# Mutating a minibinder against a Fur family regulator

A helix lined with lysines, a neighboring patch of hydrophobic side chains and a rim of polar loops make up the surface covered by this 80-residue minibinder. That surface belongs to a Fur family transcriptional regulator from *Fannyhessea vaginae*.

Target sequence: MYEGSLGVVVERRSYNTRQKKIIGEFLANNQDHYLSVDEIYARLAQQNESPGRTTVYRTLEAFVKDGIVAKVAAPGGEESRYRLAGKGQEYGQLVCICCGKVIPFDCDALVNFASHVHNEHKFVVDLMRSVMYGYCSDCTLHQSPAVHDKK

Starting binder: EKLSVKISENKDGSFTMEVYDKNGNLLARLIAKAIDDDGDKALVTLTTKDGEIFEFKVKADDGIVALLAIFALVRDYLLQ

Predicted starting complex, target first:
């Protein structure tokens, strides 16, 4: 039952603790960006004894389930991005598709939009989990052709 | 602005997080210990460079998760 796997369980717990420490430290030191598994893995791979990509993914997902890591999915099925959850994540966020920069915003227009959606569509927007993807000013100089000005 | 963070495991199984400013000065130390029979709660003690002491009870599976949760909560306070 588990006696035959006790040594495996112990090693996995010790391995998980060390990997959680490495990945947790990285997230705490990089709170200003949503980063993909590949980006986190590549940054950590510059170190000795860095976690494997599958371990990075599994650890990030476990942190999401624990509620300490925020996960956002890019439009169009791109890989998810992760960030240590911050205090005051009670308002929507702007996330740059190009560089991953997070711009928190607390805007009356967002509140008015949520009220409009409620009144017109009978839907309650969860502003704390709302993310808008776009391009920050540093990245608009290299604008994607898919972004069009609509009047 | 930017903080630097180091997490270590203590001999008794508790975890310590040290938080440094960009110049390498220690701003705070957080220590996470299990506090109940169920093992799903931790006490996190934050000691700042000015000698302030804060205690947080956290529902967390392990001490690393507890440290990260409290760090995320207090990061802006430590930067002021």
């Amino acid at each position: 039952m588990y006696e035959g796997s006790l040594g495996v369980v112990v090693e996995r717990r010790s391995y998980n603790t060390r990997q959680k420490k490495i990945i947790g430290e990285f997230l705490a030191n990089n709170q200003d960006h949503y980063l993909s598994v590949d980006e986190i893995y590549a940054r950590l791979a510059q170190q000795n004894e860095s976690p494997g990509r599958t371990t990075v993914y599994r650890t990030l997902e476990a942190f999401v389930k624990d509620g300490i890591v925020a996960k956002v999915a890019a439009p169009g099925g791109e890989e998810s991005r992760y960030r240590l959850a911050g205090k005051g994540q009670e308002y929507g966020q702007l996330v740059c598709i190009c560089c991953g920069k997070v711009i928190p915003f607390d805007c009356d227009a967002l509140v008015n939009f949520a009220s409009h959606v409620h009144n017109e569509h009978k839907f309650v927007v969860d502003l704390m989990r709302s993310v808008m993807y776009g391009y920050c000013s540093d990245c608009t100089l290299h604008q994607s052709p898919a972004v069009h000005d609509k009047k | 602005e930017k903080l630097s963070v180091k997490i270590s495991e203590n001999k008794d199984g508790s975890f310590t997080m040290e938080v440094y400013d960009k110049n390498g000065n220690l701003l705070a130390r957080l220590i996470a210990k299990a506090i109940d029979d169920d093992g799903d709660k931790a006490l996190v003690t934050l000691t700042t460079k000015d000698g302030e002491i804060f205690e947080f009870k956290v529902k967390a599976d392990d001490g690393i998760v507890a440290l990260l949760a409290i760090f995320a909560l207090v990061r802006d306070y430590l930067l002021q």

The binder meets the target mainly through its first strand, its helix and the loop leading into that helix. Each variant is made from the best design so far, the incumbent, and compared with it. All structures and binding effects here are computed predictions, not experimental measurements.

## Ile7His

Ile7His, in the binder's first strand, is computed to be strongly unfavorable. Isoleucine rests against target Lys21 and Glu25 and makes a backbone hydrogen bond to Glu25. With histidine, the binder cannot be placed reliably. A polar ring may be a poor match for the nonpolar stems of those charged side chains.

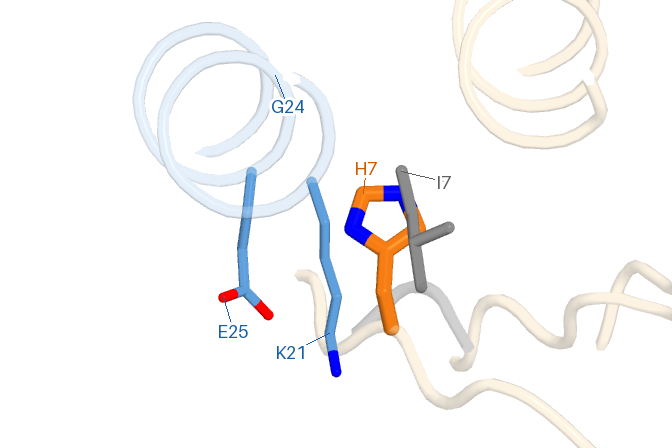
Ile7His beside target Lys21, Gly24 and Glu25, with the old side chain in gray, the new one in orange and target residues in blue. Each close-up shows one of several predicted models, with close polar atoms joined by dashes; the text counts only contacts that most of the models share.

## Gly63Glu

Gly63Glu brings a predicted gain and becomes the incumbent. Neither residue keeps a contact with the target, although the binder shifts position, so direct contacts do not explain the result. Replacing a flexible glycine may steady the beginning of the binder's helix.

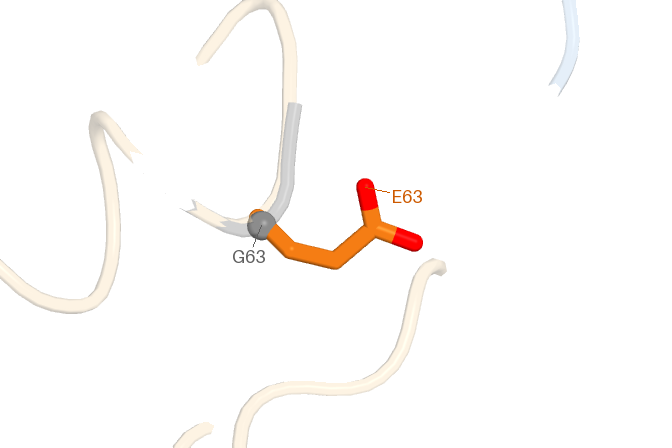
Gly63Glu, with the previous binder overlaid on the new pose and no target residue near enough to draw.

## Ser4Pro

Ser4Pro leaves predicted binding essentially unchanged and is not kept. The binder moves, but serine and proline alike only graze target Asn29 from the first strand.

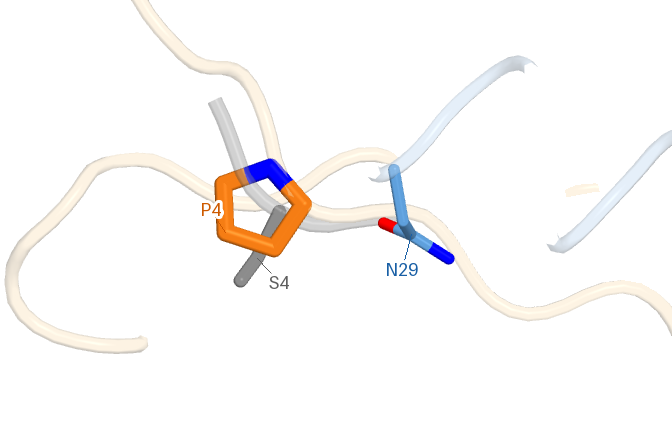
Ser4Pro near target Asn29.

## Asp62Tyr, Ala72Trp and Arg75Tyr

Together, Asp62Tyr, Ala72Trp and Arg75Tyr produce a large predicted loss. In the binder's loop, Tyr62 lies against target Lys20 but gives up aspartate's salt bridge to it. On the helix, Trp72 presses on target Ala85 and Gly86, where alanine only brushes Ala85, while Tyr75 touches target Gln31 without arginine's hydrogen bond. Aromatic bulk seems a poor exchange here, though no single mutation can be blamed.

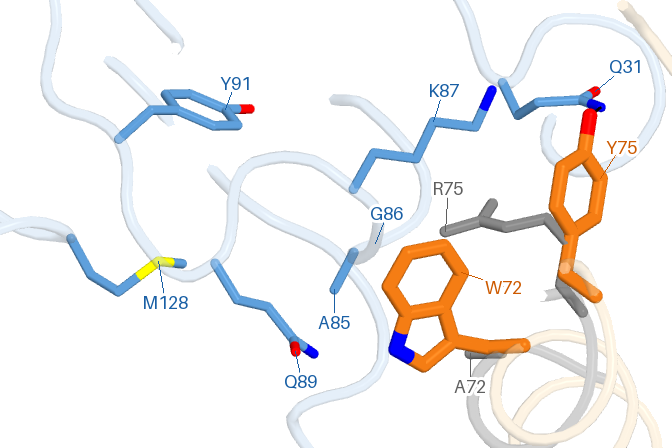
Ala72Trp and Arg75Tyr among target residues including Gln31, Ala85, Gly86 and Lys87.

## Lys41Ser, Asp62Glu and Ile64Glu

The combination of Lys41Ser, Asp62Glu and Ile64Glu is computed to be highly unfavorable. No dependable bound arrangement emerges. In the incumbent, Lys41 has no lasting target contact, Asp62 pairs with target Lys20, and Ile64 nestles against target Lys20 and Lys21. Disturbing those lysine contacts is a plausible cause, but the mutations are not separated.

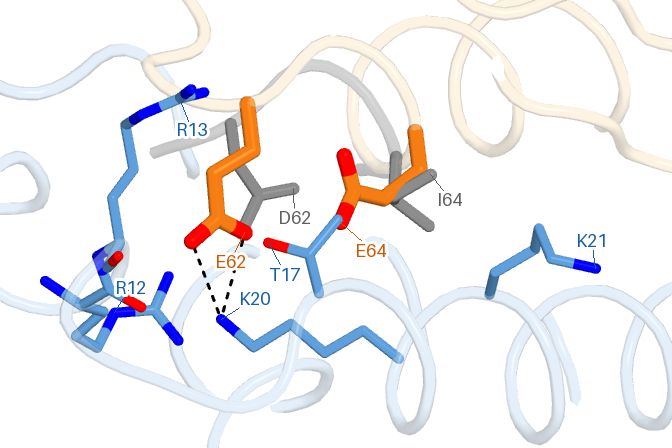
Asp62Glu and Ile64Glu near target residues including Thr17, Lys20 and Lys21.

## Lys59Gln

Lys59Gln is computed to be neutral, so the incumbent stands. This position in the binder's fifth strand has no consistent target partner, with or without its positive charge.

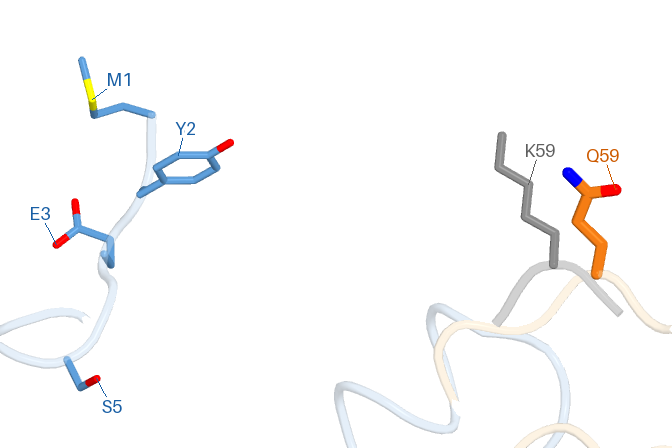
Lys59Gln with target Met1, Tyr2, Glu3 and Ser5.

## Ile64Asp

On its own, Ile64Asp causes a large predicted loss. Isoleucine sits against target Lys20 and Lys21, whereas the aspartate variant has no convincing placement. An acid beside lysines sounds attractive, but lysine carries its charge at the tip of a long hydrocarbon chain. This helix position probably needs to cover those chains.

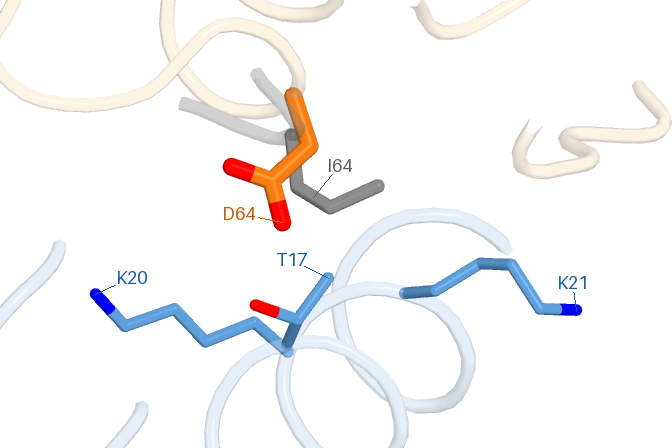
Ile64Asp beside target Thr17, Lys20 and Lys21.

## Lys2Arg

Lys2Arg makes no appreciable difference to the prediction and is set aside. Near the binder's amino terminus, lysine only skims target Asp32, and arginine finds no steady partner, so little appears to be at stake.

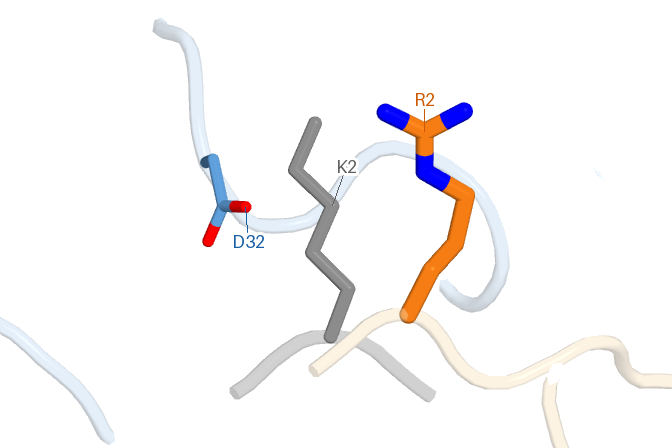
Lys2Arg near target Asp32.

## Glu9Ala, Ile64Met and Asp76Glu

Glu9Ala, Ile64Met and Asp76Glu jointly give a predicted loss. The binder's first strand forfeits a salt bridge to target Arg13, leaving Ala9 in faint contact with target Thr17 and Lys21. As the pose shifts, Met64 keeps target Lys20 but trades Lys21 for Phe63. Binder position 76 stays unengaged. Either the missing charge pair or the altered packing could be responsible.

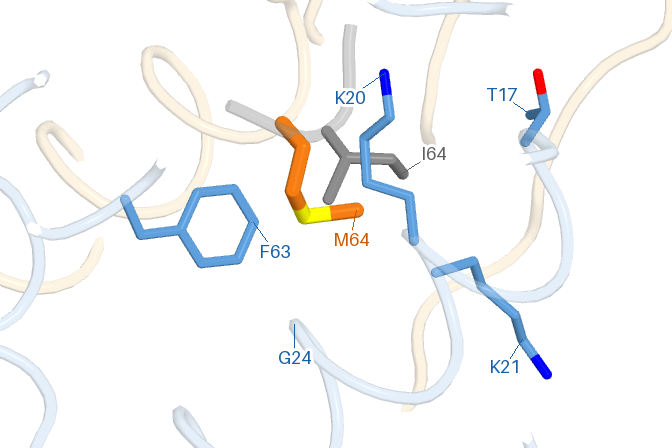
Ile64Met among target residues including Lys20, Lys21 and Phe63.

## Val5Ile, Leu68Phe and Leu73Phe

The variant carrying Val5Ile, Leu68Phe and Leu73Phe is computed to be strongly unfavorable. Binder Ile5 adds contact with target Glu25, and Phe73 just reaches target Lys87. However, the binder shifts, its Phe68 lacks leucine's contact with target Phe63, and its Phe71 comes off target Ala28. The larger side chains may collectively spoil a close fit.

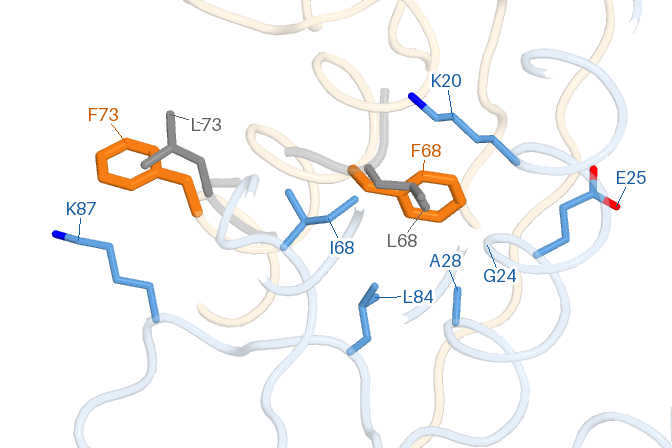
Leu68Phe and Leu73Phe with target residues including Gly24, Ile68, Leu84 and Lys87.

## Val5Asn, Ser8Gln and Arg75Glu

Val5Asn, Ser8Gln and Arg75Glu add up to a predicted loss. Binder Asn5 replaces valine's packing on target Ala28 with new hydrogen bonds to the Ala28 backbone and to Asn29. Glu75 still hydrogen-bonds to target Gln31 but no longer lies against it, and Gln8, like serine, grazes target Lys21. The binder also moves, bringing its Ala72 onto target Leu84. The new hydrogen bonds may not repay the lost packing, since polar groups must shed water to form them.

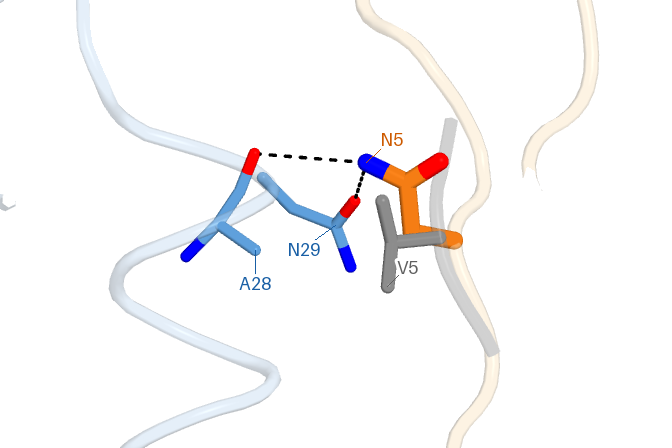
Val5Asn beside target Ala28 and Asn29.

## Asp40Val, Thr47Ile and Phe71Tyr

Asp40Val, Thr47Ile and Phe71Tyr are computed to be favorable together, and all are carried forward. Binder Tyr71 covers target Ala28 and Leu84 just as phenylalanine does, while positions 40 and 47, in a loop and the fourth strand, have no stable target contact. The pose changes, but the contacts offer no clear explanation.

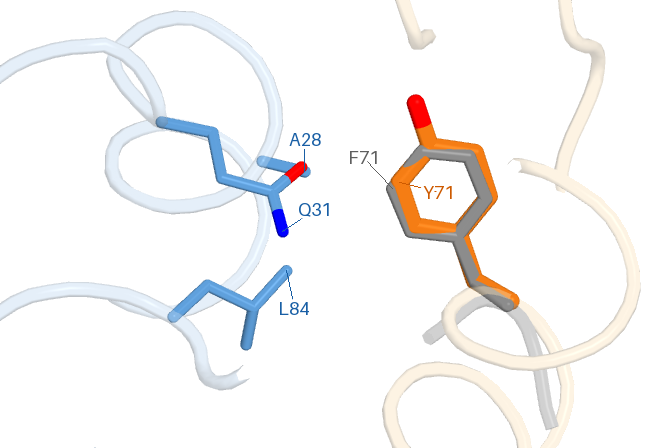
Phe71Tyr with target Ala28, Gln31 and Leu84.

## Ile64Thr

Ile64Thr results in a large predicted loss. Threonine holds on to target Lys20 but loses Lys21. It branches like isoleucine yet is shorter and more polar, which supports the idea that this position needs ample hydrophobic surface.

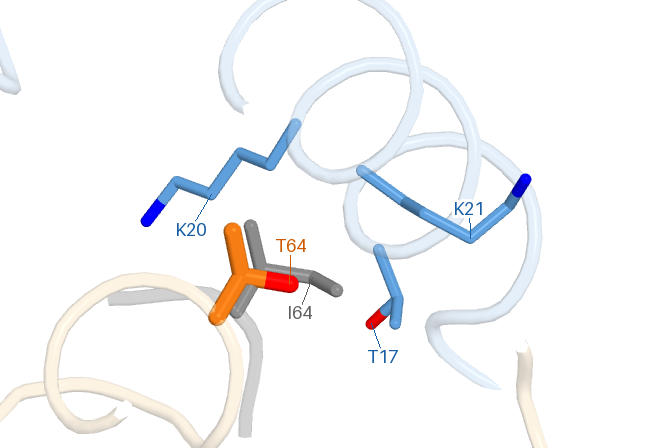
Ile64Thr beside target Thr17, Lys20 and Lys21.

## Ala69Lys, Ala72Ile and Leu73Glu

Ala69Lys, Ala72Ile and Leu73Glu deliver a predicted gain, making this variant the incumbent. Glancing contacts along the binder's helix become firmer: Lys69 leans on target Ile68, Ile72 spans target Ile68 and Leu84, and Glu73 makes a backbone hydrogen bond to target Lys87.

Nearby, binder Tyr71 gains a hydrogen bond to target Gln31 and Arg75 gains one to the backbone of target Ala85, although binder Leu68 leaves target Leu84. Fuller coverage of the hydrophobic patch and its rim may explain the gain, which belongs to the set as a whole.

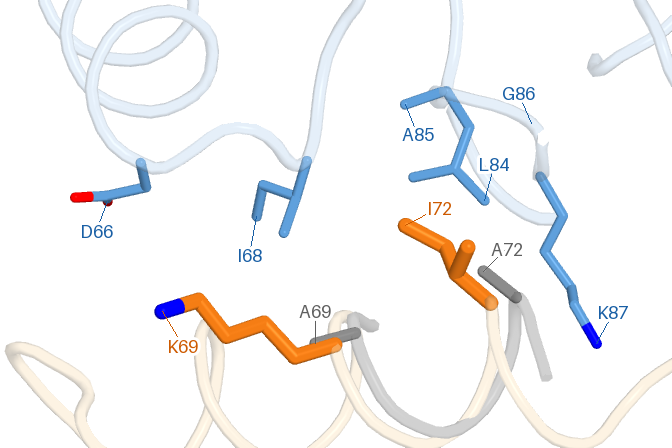
Ala72Ile and Ala69Lys with target residues including Ile68, Leu84 and Lys87.

## Arg75Asn

Arg75Asn is computed to be about neutral and is not adopted. Asparagine scarcely reaches target Gln31. Arginine's hydrogen bonds to Gln31 and the target Ala85 backbone disappear, as does the bond from binder Tyr71 to Gln31. These bonds at the rim apparently contribute little on balance.

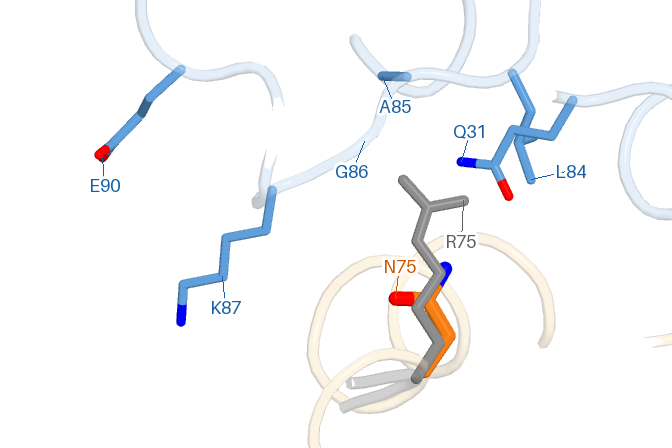
Arg75Asn near target residues including Gln31 and Ala85.

## Leu68Tyr, Lys69Tyr and Asp76Gln

Combining Leu68Tyr, Lys69Tyr and Asp76Gln leads to a large predicted loss. Binder Tyr68 adds hydrogen bonds to the target backbone at Gly24 and Glu25, Tyr69 does so at Asp66, and Gln76 brushes target Lys87. Yet packing is lost between binder Phe15 and target Lys21, binder Val65 and target Ile68, and binder Ile72 and target Leu84. The rings may prop the surfaces apart.

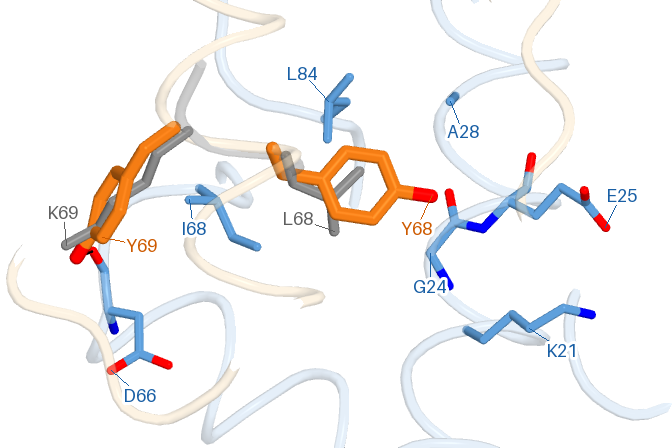
Leu68Tyr and Lys69Tyr with target residues including Gly24, Glu25, Asp66 and Ile68.

## Val5Phe, Asp62Pro and Glu73Asp

Val5Phe, Asp62Pro and Glu73Asp are computed to be very unfavorable as a group. Binder Phe5 adds packing on target Asn29, but Pro62 abandons target Lys20 and its salt bridge, and Asp73 lacks the backbone hydrogen bond to target Lys87. Binder Leu68 also parts from target Gly24. These scattered losses probably outweigh the added contact.

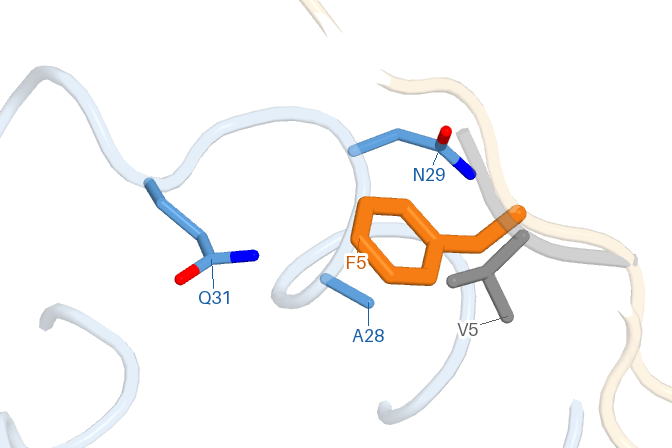
Val5Phe beside target Ala28, Asn29 and Gln31.

## Phe15Met, Lys41Glu and Asp61Lys

With Phe15Met, Lys41Glu and Asp61Lys, predicted binding is about the same, and the incumbent stays. Binder Lys61 turns a like-charge encounter with target Asp66 into a salt bridge. Meanwhile, Met15 in the second strand only grazes target Thr17, where phenylalanine covers Thr17 and Lys21, and binder Asp62 loses its packing on target Lys20. Position 41 remains unengaged. The benefits and costs may cancel.

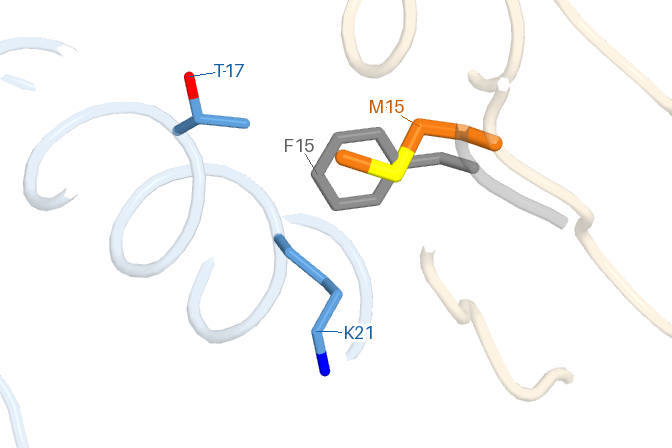
Phe15Met near target Thr17 and Lys21.

## The final design

The best design overall: EKLSVKISENKDGSFTMEVYDKNGNLLARLIAKAIDDDGVKALVTLITKDGEIFEFKVKADDEIVALLKIYIEVRDYLLQ

It carries Asp40Val, Thr47Ile, Gly63Glu, Ala69Lys, Phe71Tyr, Ala72Ile and Leu73Glu. Together they give a large predicted gain over the start, with a confidently modelled interface.

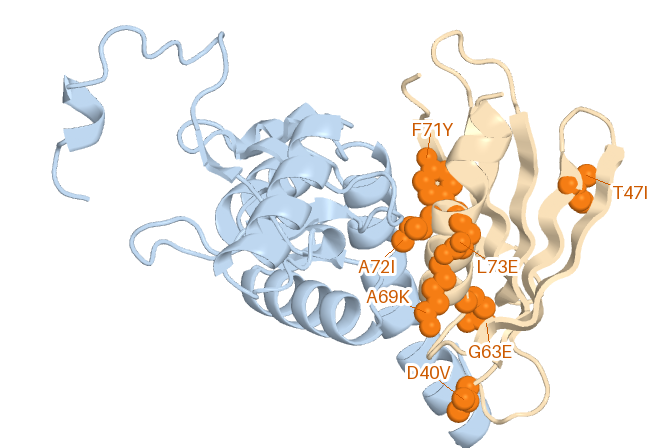
The final complex, with the target in pale blue, the binder in pale orange and side chains that differ from the start as orange spheres.

## What this target wants from a binder

Along the target's lysine-bearing helix, the predictions favor hydrophobic side chains. Single mutations give the clearest evidence for binder Ile7, against target Lys21 and Glu25, and binder Ile64, against target Thr17, Lys20 and Lys21. Beside them, binder Asp62 pairs with target Lys20 and Val5 rests on target Ala28. Every variant replacing either is a predicted loss, though always alongside other mutations.

Over target Phe63, Ile68 and Leu84, the favored design places medium-sized aliphatic residues: binder Val65, Leu68 and Ile72. Binder Lys69 and Tyr71 flank them, Glu73 meets the rim at target Lys87, and Glu63 is preferred to glycine despite having no steady contact. Binder positions 2, 4, 59 and 75 tolerate the single mutations tried.

The predictions argue against polar replacements at binder positions 7 and 64 and, less certainly, against aromatic rings at 68 and 72. They favor preserving close nonpolar packing over adding hydrogen bonds at its expense.